# Side-chain replacements in a minibinder against a polyketide cyclase

The target is a polyketide cyclase from *Vibrio ishigakensis*, or possibly one domain of it. Its binding site consists mainly of β-strands, with smaller contributions from loop and helical residues.

Target sequence: MLELGAKELIQSLDNLMYDFDLEKISGFIDHNFAPNAKIQLAHPFETLSNPQALAYEVYQPLLEAVPDLEKRTYISMAGEARGACWVGVAGYYTGSFLEPWLDIPPTGHQMSMRFHEFYRIEDNKVVEVQALWDIPQLMMQAGGLAYGAKSRLGVEPASTSLERWLGSGY

Starting minibinder, 72 residues: MIVYDGRPNGFYRVVVDLDDGDGAWASALYDLETDRLVMAMFMVDGEEIDTDDLPDDATPEEAEAWFLERLR

Here is the predicted structure of the unmutated complex.
């Protein structure tokens, strides 16, 4: 069952983000991602240069800012398009926002950042990720700079949309 | 409010920010070759809203209207 196996693969990844053990996440990526997988996140990350960057260039700085980081997945679904299986997951990254992240000042309080993530699976490997992270809402939670950053038009996971939001301020 | 995020590589996503400070967010993944909806995810205040009834031939604008109707 291709769709069930794909959902189980992503559930296994999400289970590692319960404890958020970077070494285990890196091992999962090394074993289960195609080496040329396309990983496209929101600005400022955009398209990552390689799959391991997800662990060490994206998640590691987040975990340093939010030491009790947990990924809480509330939606998991599968679909097919053009012979490929897609898994969609949605929920929140949560934890205590204690150090700066992406130049966003920490609040010293609980944070939550909405995510919708889409994973394309071919031959039991992740070959594409497209992630939607609500970084503008996190900026709003942080105060200060949030006045210029609370544009509803800038809430996009894609690079172009987030750049437009940050550039316009709304 | 709907914000499009198109990709030239065959799929695009639509993001609908339904709320200025609370947890309402929806997304839809579209296949650019067929303009067919692949899946949609809708969550309000940490609770999933069922998207099975959203037609797979809905345009992004029709999907936005569909999501907004259910936000209440």
């Amino acid at each position: 069952m291709l769709e069930l196996g794909a959902k189980e693969l992503i559930q296994s990844l999400d289970n590692l983000m319960y404890d958020f053990d970077l070494e285990k996440i890196s091992g999962f990526i090394d074993h289960n991602f195609a080496p040329n997988a396309k990983i496209q996140l929101a600005h400022p990350f955009e398209t990552l240069s390689n799959p391991q960057a997800l662990a060490y260039e994206v998640y590691q700085p987040l975990l340093e800012a939010v030491p009790d980081l947990e990924k809480r997945t509330y939606i998991s679904m599968a679909g097919e398009a053009r012979g490929a299986c897609w898994v969609g997951v949605a929920g929140y990254y949560t934890g205590s926002f204690l150090e700066p992240w992406l130049d966003i000042p920490p609040t010293g309080h609980q944070m939550s950042m909405r995510f919708h993530e889409f994973y394309r699976i071919e031959d039991n490997k992740v070959v594409e990720v497209q992630a939607l992270w609500d970084i503008p809402q996190l900026m709003m939670q942080a105060g200060g700079l949030a006045y210029g950053a609370k544009s509803r038009l800038g809430v996009e996971p894609a690079s172009t949309s987030l750049e437009r939001w940050l550039g316009s301020g709304y | 409010m709907i914000v499009y995020d198109g990709r030239p590589n065959g799929f695009y996503r639509v993001v609908v920010d339904l709320d200025d400070g609370d947890g309402a967010w929806a997304s839809a993944l579209y296949d650019l070759e067929t303009d067919r909806l692949v899946m949609a995810m809708f969550m309000v205040d940490g609770e999933e809203i069922d998207t099975d009834d959203l037609p797979d031939d809905a345009t992004p604008e029709e999907a936005e209207a569909w999501f907004l109707e259910r936000l209440r």

Residues belong to the binder unless labelled as the target's. Initially, Met39, Met41 and Met43 in strand 4 cover a largely nonpolar surface that includes target Ile75, Met77 and Ala90. Strand 3 lies across target His116 and Phe118, while strands 1 and 2 reach target Gln130.

All structures are predicted, and every binding outcome is computed from their interfaces rather than measured. Each design is built on and compared with the best one so far, called the reference.

## R13E/L18M

Introducing R13E/L18M is predicted to lower binding sharply. Arg13 in strand 2 hydrogen-bonds to target Gln130 and rests against target Leu132, whereas loop residue Leu18 makes no stable contact. The shorter, oppositely charged glutamate is therefore the likelier cause, although the variant cannot be placed reliably on the target.

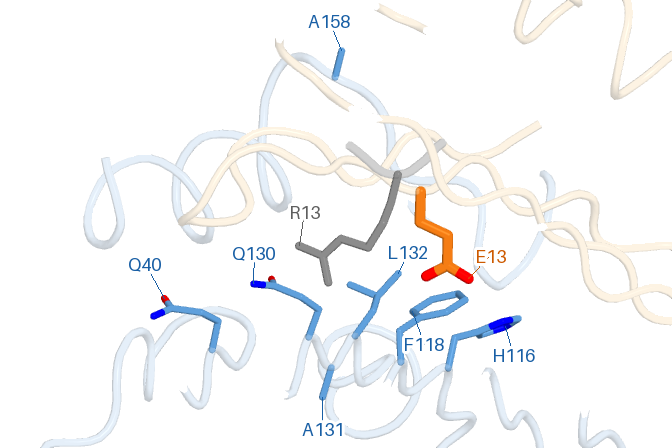
R13E near target Gln130 and Leu132, with the old side chain gray, the new one orange and target residues blue. Each close-up shows one of several predicted models, with close polar atoms joined by dashes; the text counts only contacts that most of the models share.

## G21D/L29Y

Relative to the reference, G21D/L29Y greatly reduces modelled binding. Gly21 lies in a loop without lasting target contact, but Leu29 in strand 3 fits against target Trp86 and Phe118. A larger, hydroxyl-bearing ring may crowd these aromatics, though no dependable complex is available to show it.

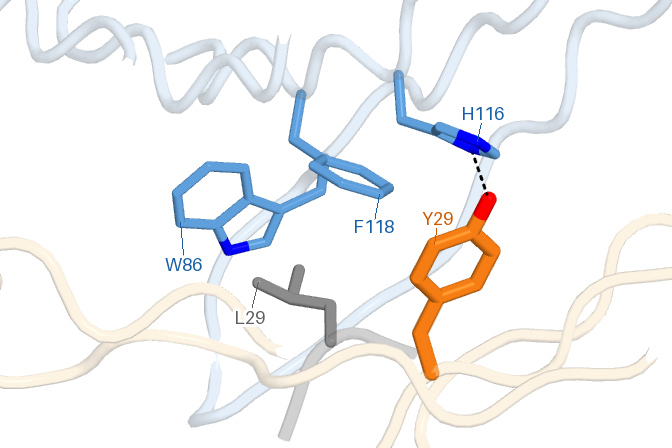
L29Y beside target Trp86, His116 and Phe118.

## D5K/R7A/V38F/F42L

The prediction for D5K/R7A/V38F/F42L is severe impairment, with no well-defined binding mode. Alanine cannot reproduce the hydrogen bonds from Arg7 in strand 1 to target Gln40 and Gln130, and phenylalanine may be too bulky where Val38 meets target Ala81. Asp5 and Phe42 have little or no contact, but their replacements could also contribute.

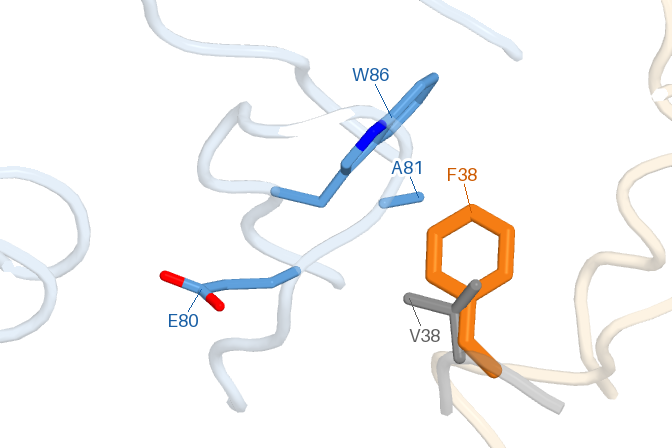
V38F beside target Glu80, Ala81 and Trp86.

## N9D/G10P/G23D/S27A

N9D/G10P/G23D/S27A is favorable for predicted binding and becomes the reference. The binder shifts, and loop residue Asp9 gains a salt bridge to target Arg82 and a backbone hydrogen bond to target Lys38. Pro10 gives up glycine's backbone bond to that arginine but may stiffen the loop. Ala27 still touches target His116 without serine's hydrogen bond, and Asp23 has no regular partner. The new charge pair plausibly helps, although no replacement is tested alone.

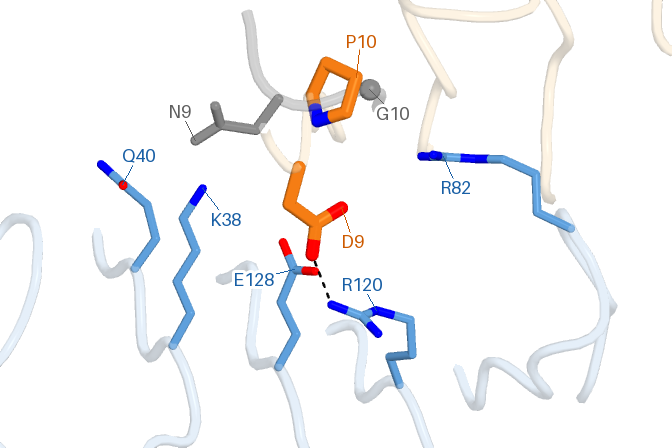
N9D and G10P with target Lys38, Gln40 and Arg82.

## V14F/Y30F

Under V14F/Y30F, computed binding is essentially unaffected, and the reference is retained. Val14 in strand 2 contacts target Trp165, while Phe14, in a shifted complex, only grazes target Leu132. Position 30 in strand 3 engages the target with neither side chain, which may explain why its hydroxyl appears dispensable.

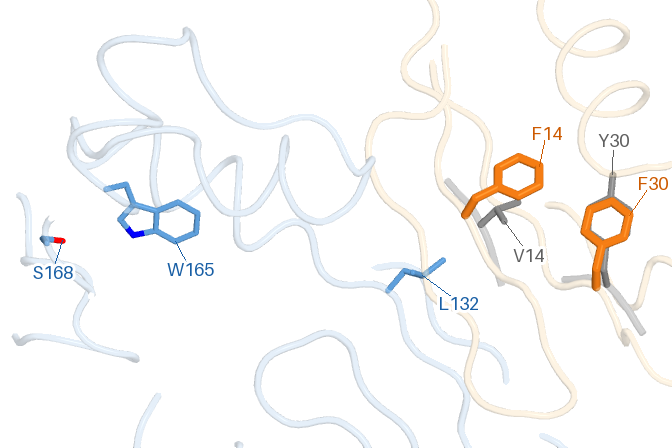
V14F and Y30F with target Leu132, Trp165 and Ser168.

## M39K/E64K

Put simply, M39K/E64K is expected to make the binder hold far less tightly. Met39 nestles among target Met77, Trp86, Val87 and Phe118, whereas helical Glu64 has no persistent contact. Lysine is similarly long and flexible, but burying its charge in this nonpolar patch would be costly, probably explaining why no convincing complex emerges.

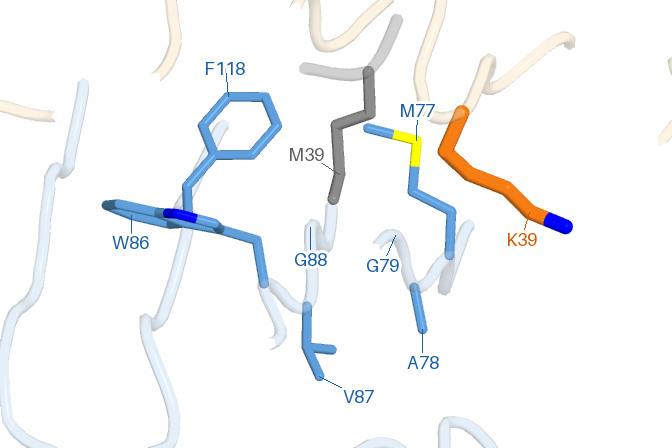
M39K among target Met77, Trp86, Val87 and Phe118.

## V16I/A27M/L29V/E33R

Introducing V16I/A27M/L29V/E33R lowers predicted binding drastically and leaves the binder's placement uncertain. Loop residue Glu33 pairs with target Arg82, which arginine would tend to repel. In strand 3, Met27 may crowd target His116, and Val29 may fall short of target Trp86 and Phe118. Val16 only brushes target Trp165. These effects cannot be separated.

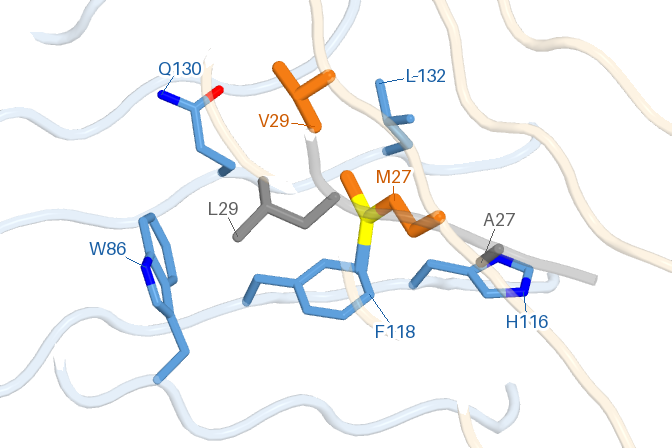
A27M and L29V facing target Trp86, His116 and Phe118.

## D22S/M41I

What D22S/M41I does to modelled binding is reduce it greatly. Ser22 loses a loop salt bridge to target Arg114, although Asp23 takes over that pairing as the binder shifts. Ile41 keeps all of methionine's partners, including target Ile75, Gly88 and Phe118, and adds target His116. The contacts thus do not explain the loss, though a β-branched side chain may fit this surface poorly.

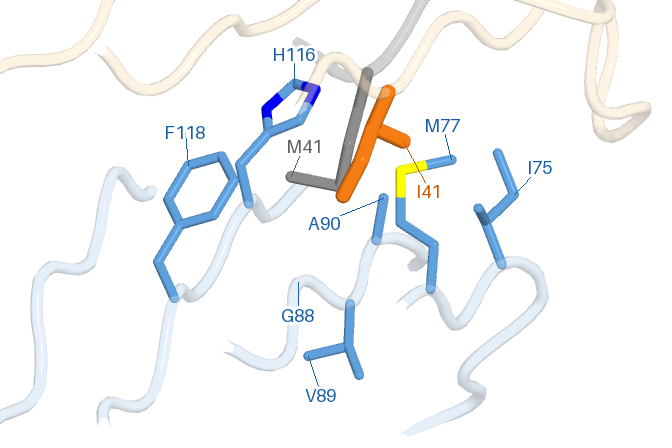
M41I against target Ile75, Met77, Gly88 and Phe118.

## P8V/R13Y

For P8V/R13Y the prediction is improvement, and both replacements are carried forward. Val8 in strand 1 reaches target Gln130, where proline had no regular contact. Tyr13 exchanges arginine's hydrogen bonds to the backbone of target Leu41 and Ala131 for one to target Gln130, while still lying against target Phe118 and Leu132. A ring with a polar tip seems suited to this mixed surface, but valine and the accompanying shift of the binder may share the credit.

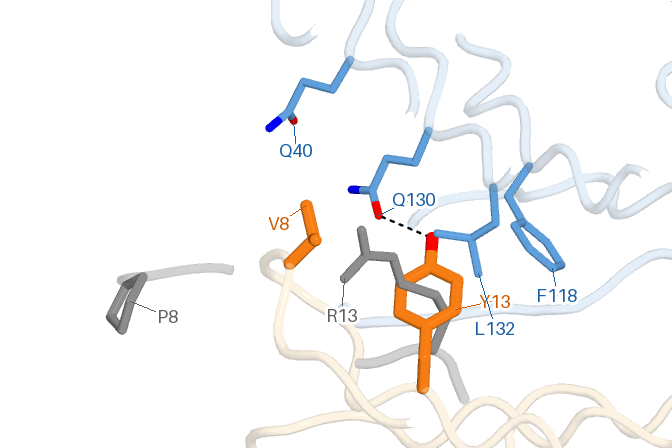
R13Y and P8V near target Phe118, Gln130 and Leu132, with the old binder superimposed on the new pose.

## D31N/E48I

D31N/E48I is strongly unfavorable for predicted binding, giving no reliable complex. Asp31 in strand 3 now only skims target Ala81 and Arg82, and loop residue Glu48 leans on target Ile75. Neutralizing Asp31 could weaken attraction to the arginine, but such modest contacts do not readily account for so large an effect.

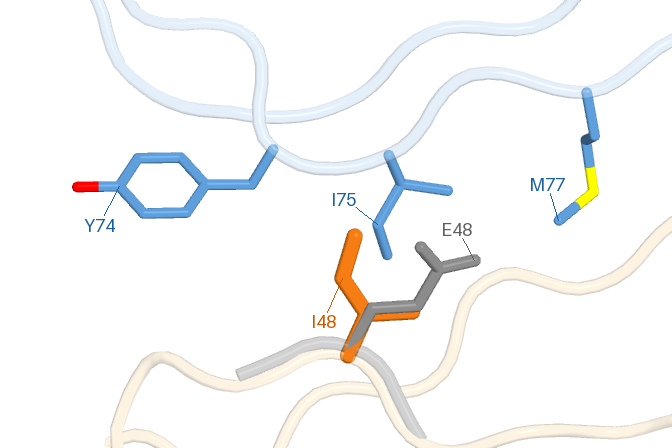
E48I near target Tyr74, Ile75 and Met77, with the variant superimposed on the earlier pose.

## V3I/M39V

Under V3I/M39V, computed binding is far worse, and the binder finds no clear orientation. Val3 in strand 1 scarcely reaches target Leu162 and Leu166, whereas Met39 spans target Met77, Trp86 and Phe118. Valine is nonpolar but short and branched. Together with the lysine variant, this suggests that position 39 needs both reach and hydrophobicity.

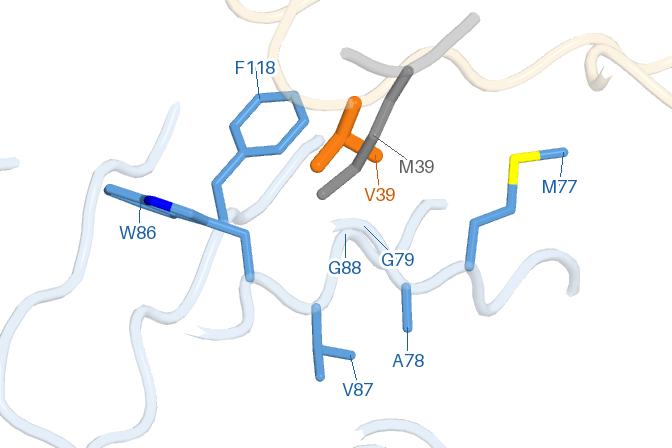
M39V among target Met77, Trp86 and Phe118.

## Y12R/A28L

In short, Y12R/A28L is predicted to make the binder hold more tightly, and it becomes the reference. Neither position, in strands 2 and 3 respectively, contacts the target consistently before or after, and Trp25 loses its contact with target Ile75. The interface offers no explanation, although Leu28 might improve packing within the binder.

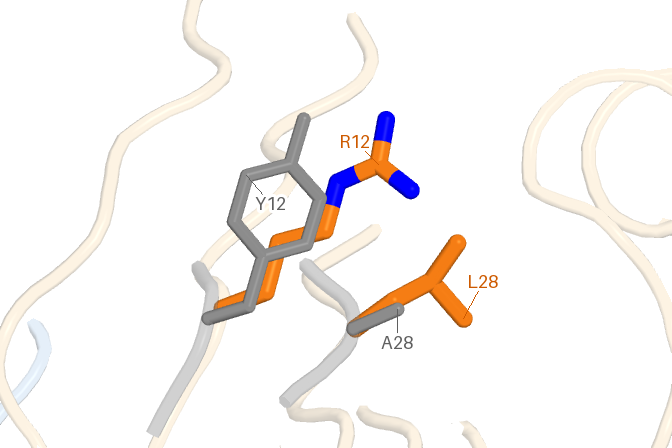
Y12R and A28L, with no target residue close enough to be drawn.

## Y4D/Y13N/V15A/E48L

Introducing Y4D/Y13N/V15A/E48L is expected to lower binding severely, and no trustworthy complex results. Tyr4 in strand 1 lies against target Leu132, Trp165 and Gly169, a poor setting for a small charged group. Asn13 probably cannot both cover target Phe118 and reach target Gln130. Losing the two rings is a plausible cause, confounded by replacements at peripheral Val15 and at Glu48, beside target Ile75.

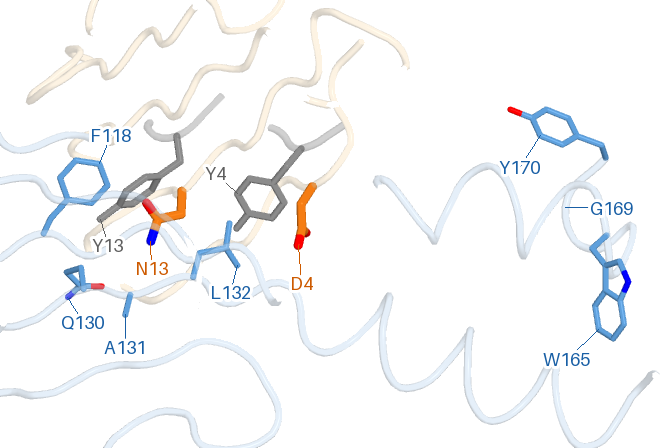
Y4D and Y13N with target Phe118, Gln130, Leu132 and Trp165.

## V8T/D17L/G21S/D22E

V8T/D17L/G21S/D22E is a probable wash in the models and is not adopted. Thr8 preserves the contact with target Gln130, and position 21 stays unengaged. Leu17 in strand 2 forfeits a salt bridge to target Arg114, while Glu22 gains a hydrogen bond to target Gln137 where Asp22 had no partner. Loss and gain may cancel, or both may be minor.

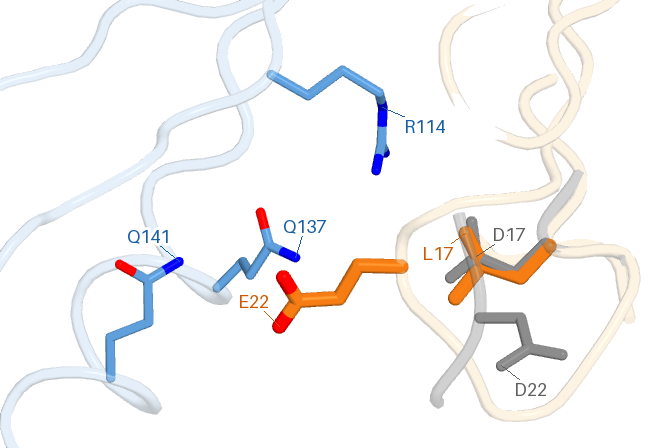
D22E and D17L near target Arg114, Gln137 and Gln141, with the old binder superimposed on the new pose.

## D20N/F42L

D20N/F42L is highly unfavorable for computed binding. Loop position 20 remains without a stable partner, and position 42 in strand 4 only grazes target Ile75 in either form, so the contacts leave the result unexplained. Both designs containing F42L fare badly, hinting that the ring supports the methionine-bearing strand, but neither isolates it.

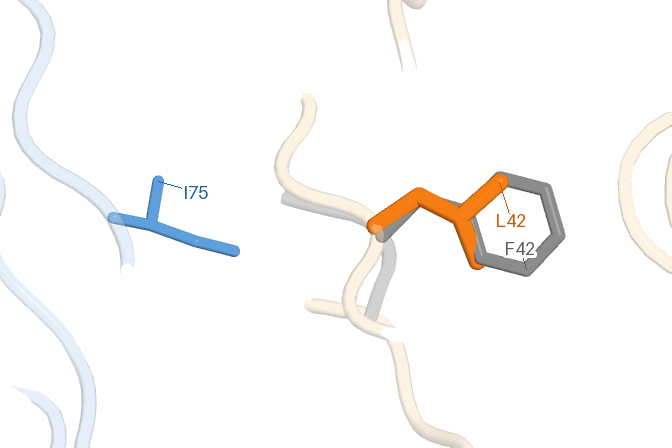
F42L beside target Ile75.

## Y13L/D20E

Under Y13L/D20E, predicted binding is much worse. Leu13 touches target Phe118 and Leu132 but cannot form tyrosine's hydrogen bond to target Gln130, and the salt bridge from Asp9 to target Arg82 also disappears. Because position 20 remains unengaged, the likelier reading is that nonpolar contact alone is insufficient at position 13, although a role for Asp20 is not excluded.

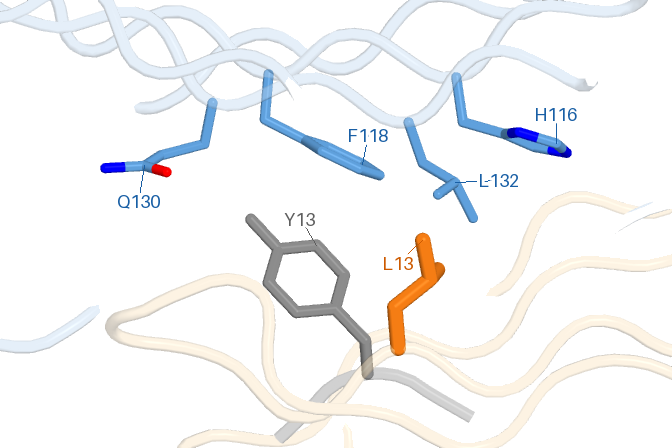
Y13L with target Phe118, Gln130 and Leu132.

## F11Y/L32A

Put simply, F11Y/L32A is expected to bind much as before, so the reference stands. Tyr11 in strand 2 stays against target Trp86 and adds a hydrogen bond to it, while Ala32 loses a glancing loop contact with target Arg82. Asp9 loses its links to target Arg82 and Gln130, which may offset the new bond.

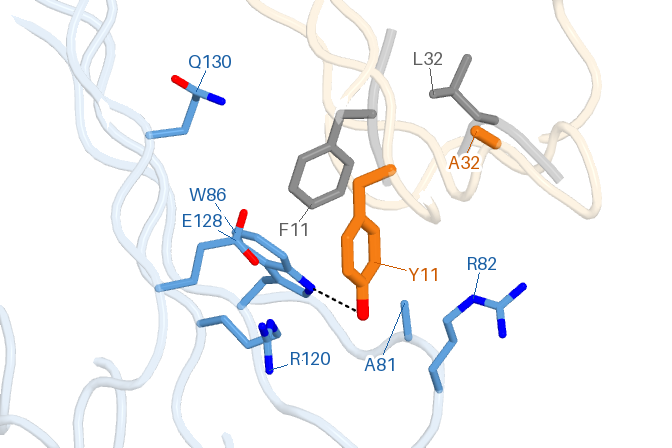
F11Y and L32A near target Ala81, Arg82 and Trp86.

## L29N/D31N/M39A/A40L

Introducing L29N/D31N/M39A/A40L lowers modelled binding steeply, leaving no credible complex. Asn29 puts a polar amide where leucine meets target Phe118, and Ala39 removes most of the side chain covering target Met77, Trp86 and Phe118. Asp31 and Ala40 make only marginal contacts, so lost hydrophobic packing is the most plausible cause.

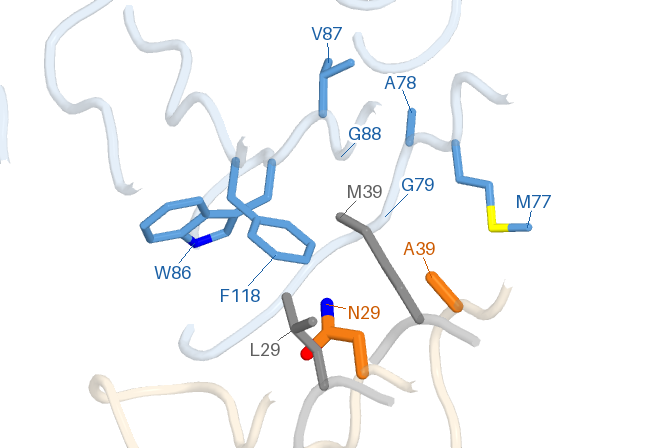
M39A and L29N facing target Met77, Trp86 and Phe118.

## The final design and what the predictions favor

The best design is the Y12R/A28L variant, which also carries N9D/G10P/G23D/S27A and P8V/R13Y. Its interface is modelled with confidence, and its predicted binding is far better than that of the starting design.

Final sequence: MIVYDGRVDPFRYVVVDLDDGDDAWAALLYDLETDRLVMAMFMVDGEEIDTDDLPDDATPEEAEAWFLERLR

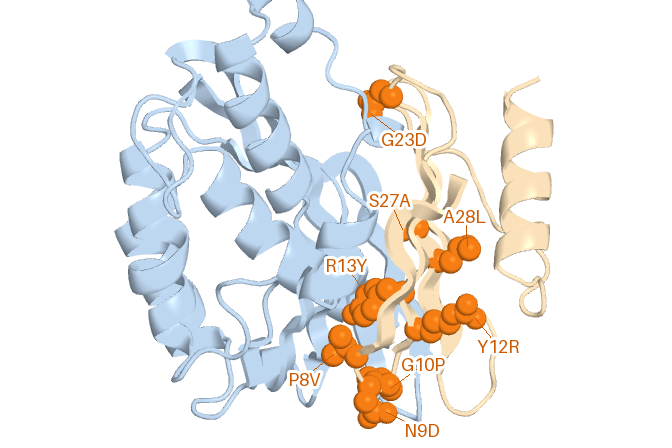
The final complex, with the target pale blue, the binder pale orange and side chains that differ from the start as orange spheres.

Because every design combines replacements, preferences at single positions remain inferences. The predictions favor long, flexible, nonpolar side chains at positions 39 and 41, where methionines cover target Met77, Gly88 and Phe118. Phe11, Trp25, Leu29 and Met43 extend this packing, and Tyr4 reaches target Trp165. Position 13 fares best as tyrosine, combining contact with target Phe118 and a hydrogen bond to target Gln130. At the edge, acidic Asp9 and Glu33 complement target Arg82.

The predictions disfavor charged or short residues at position 39, β-branching at 41, departures from leucine at 29, loss of the rings at 4 and 13, and positive charge facing target Arg82. They also favor keeping Arg12, Leu28 and Phe42, whose possible contributions are not apparent from target contacts.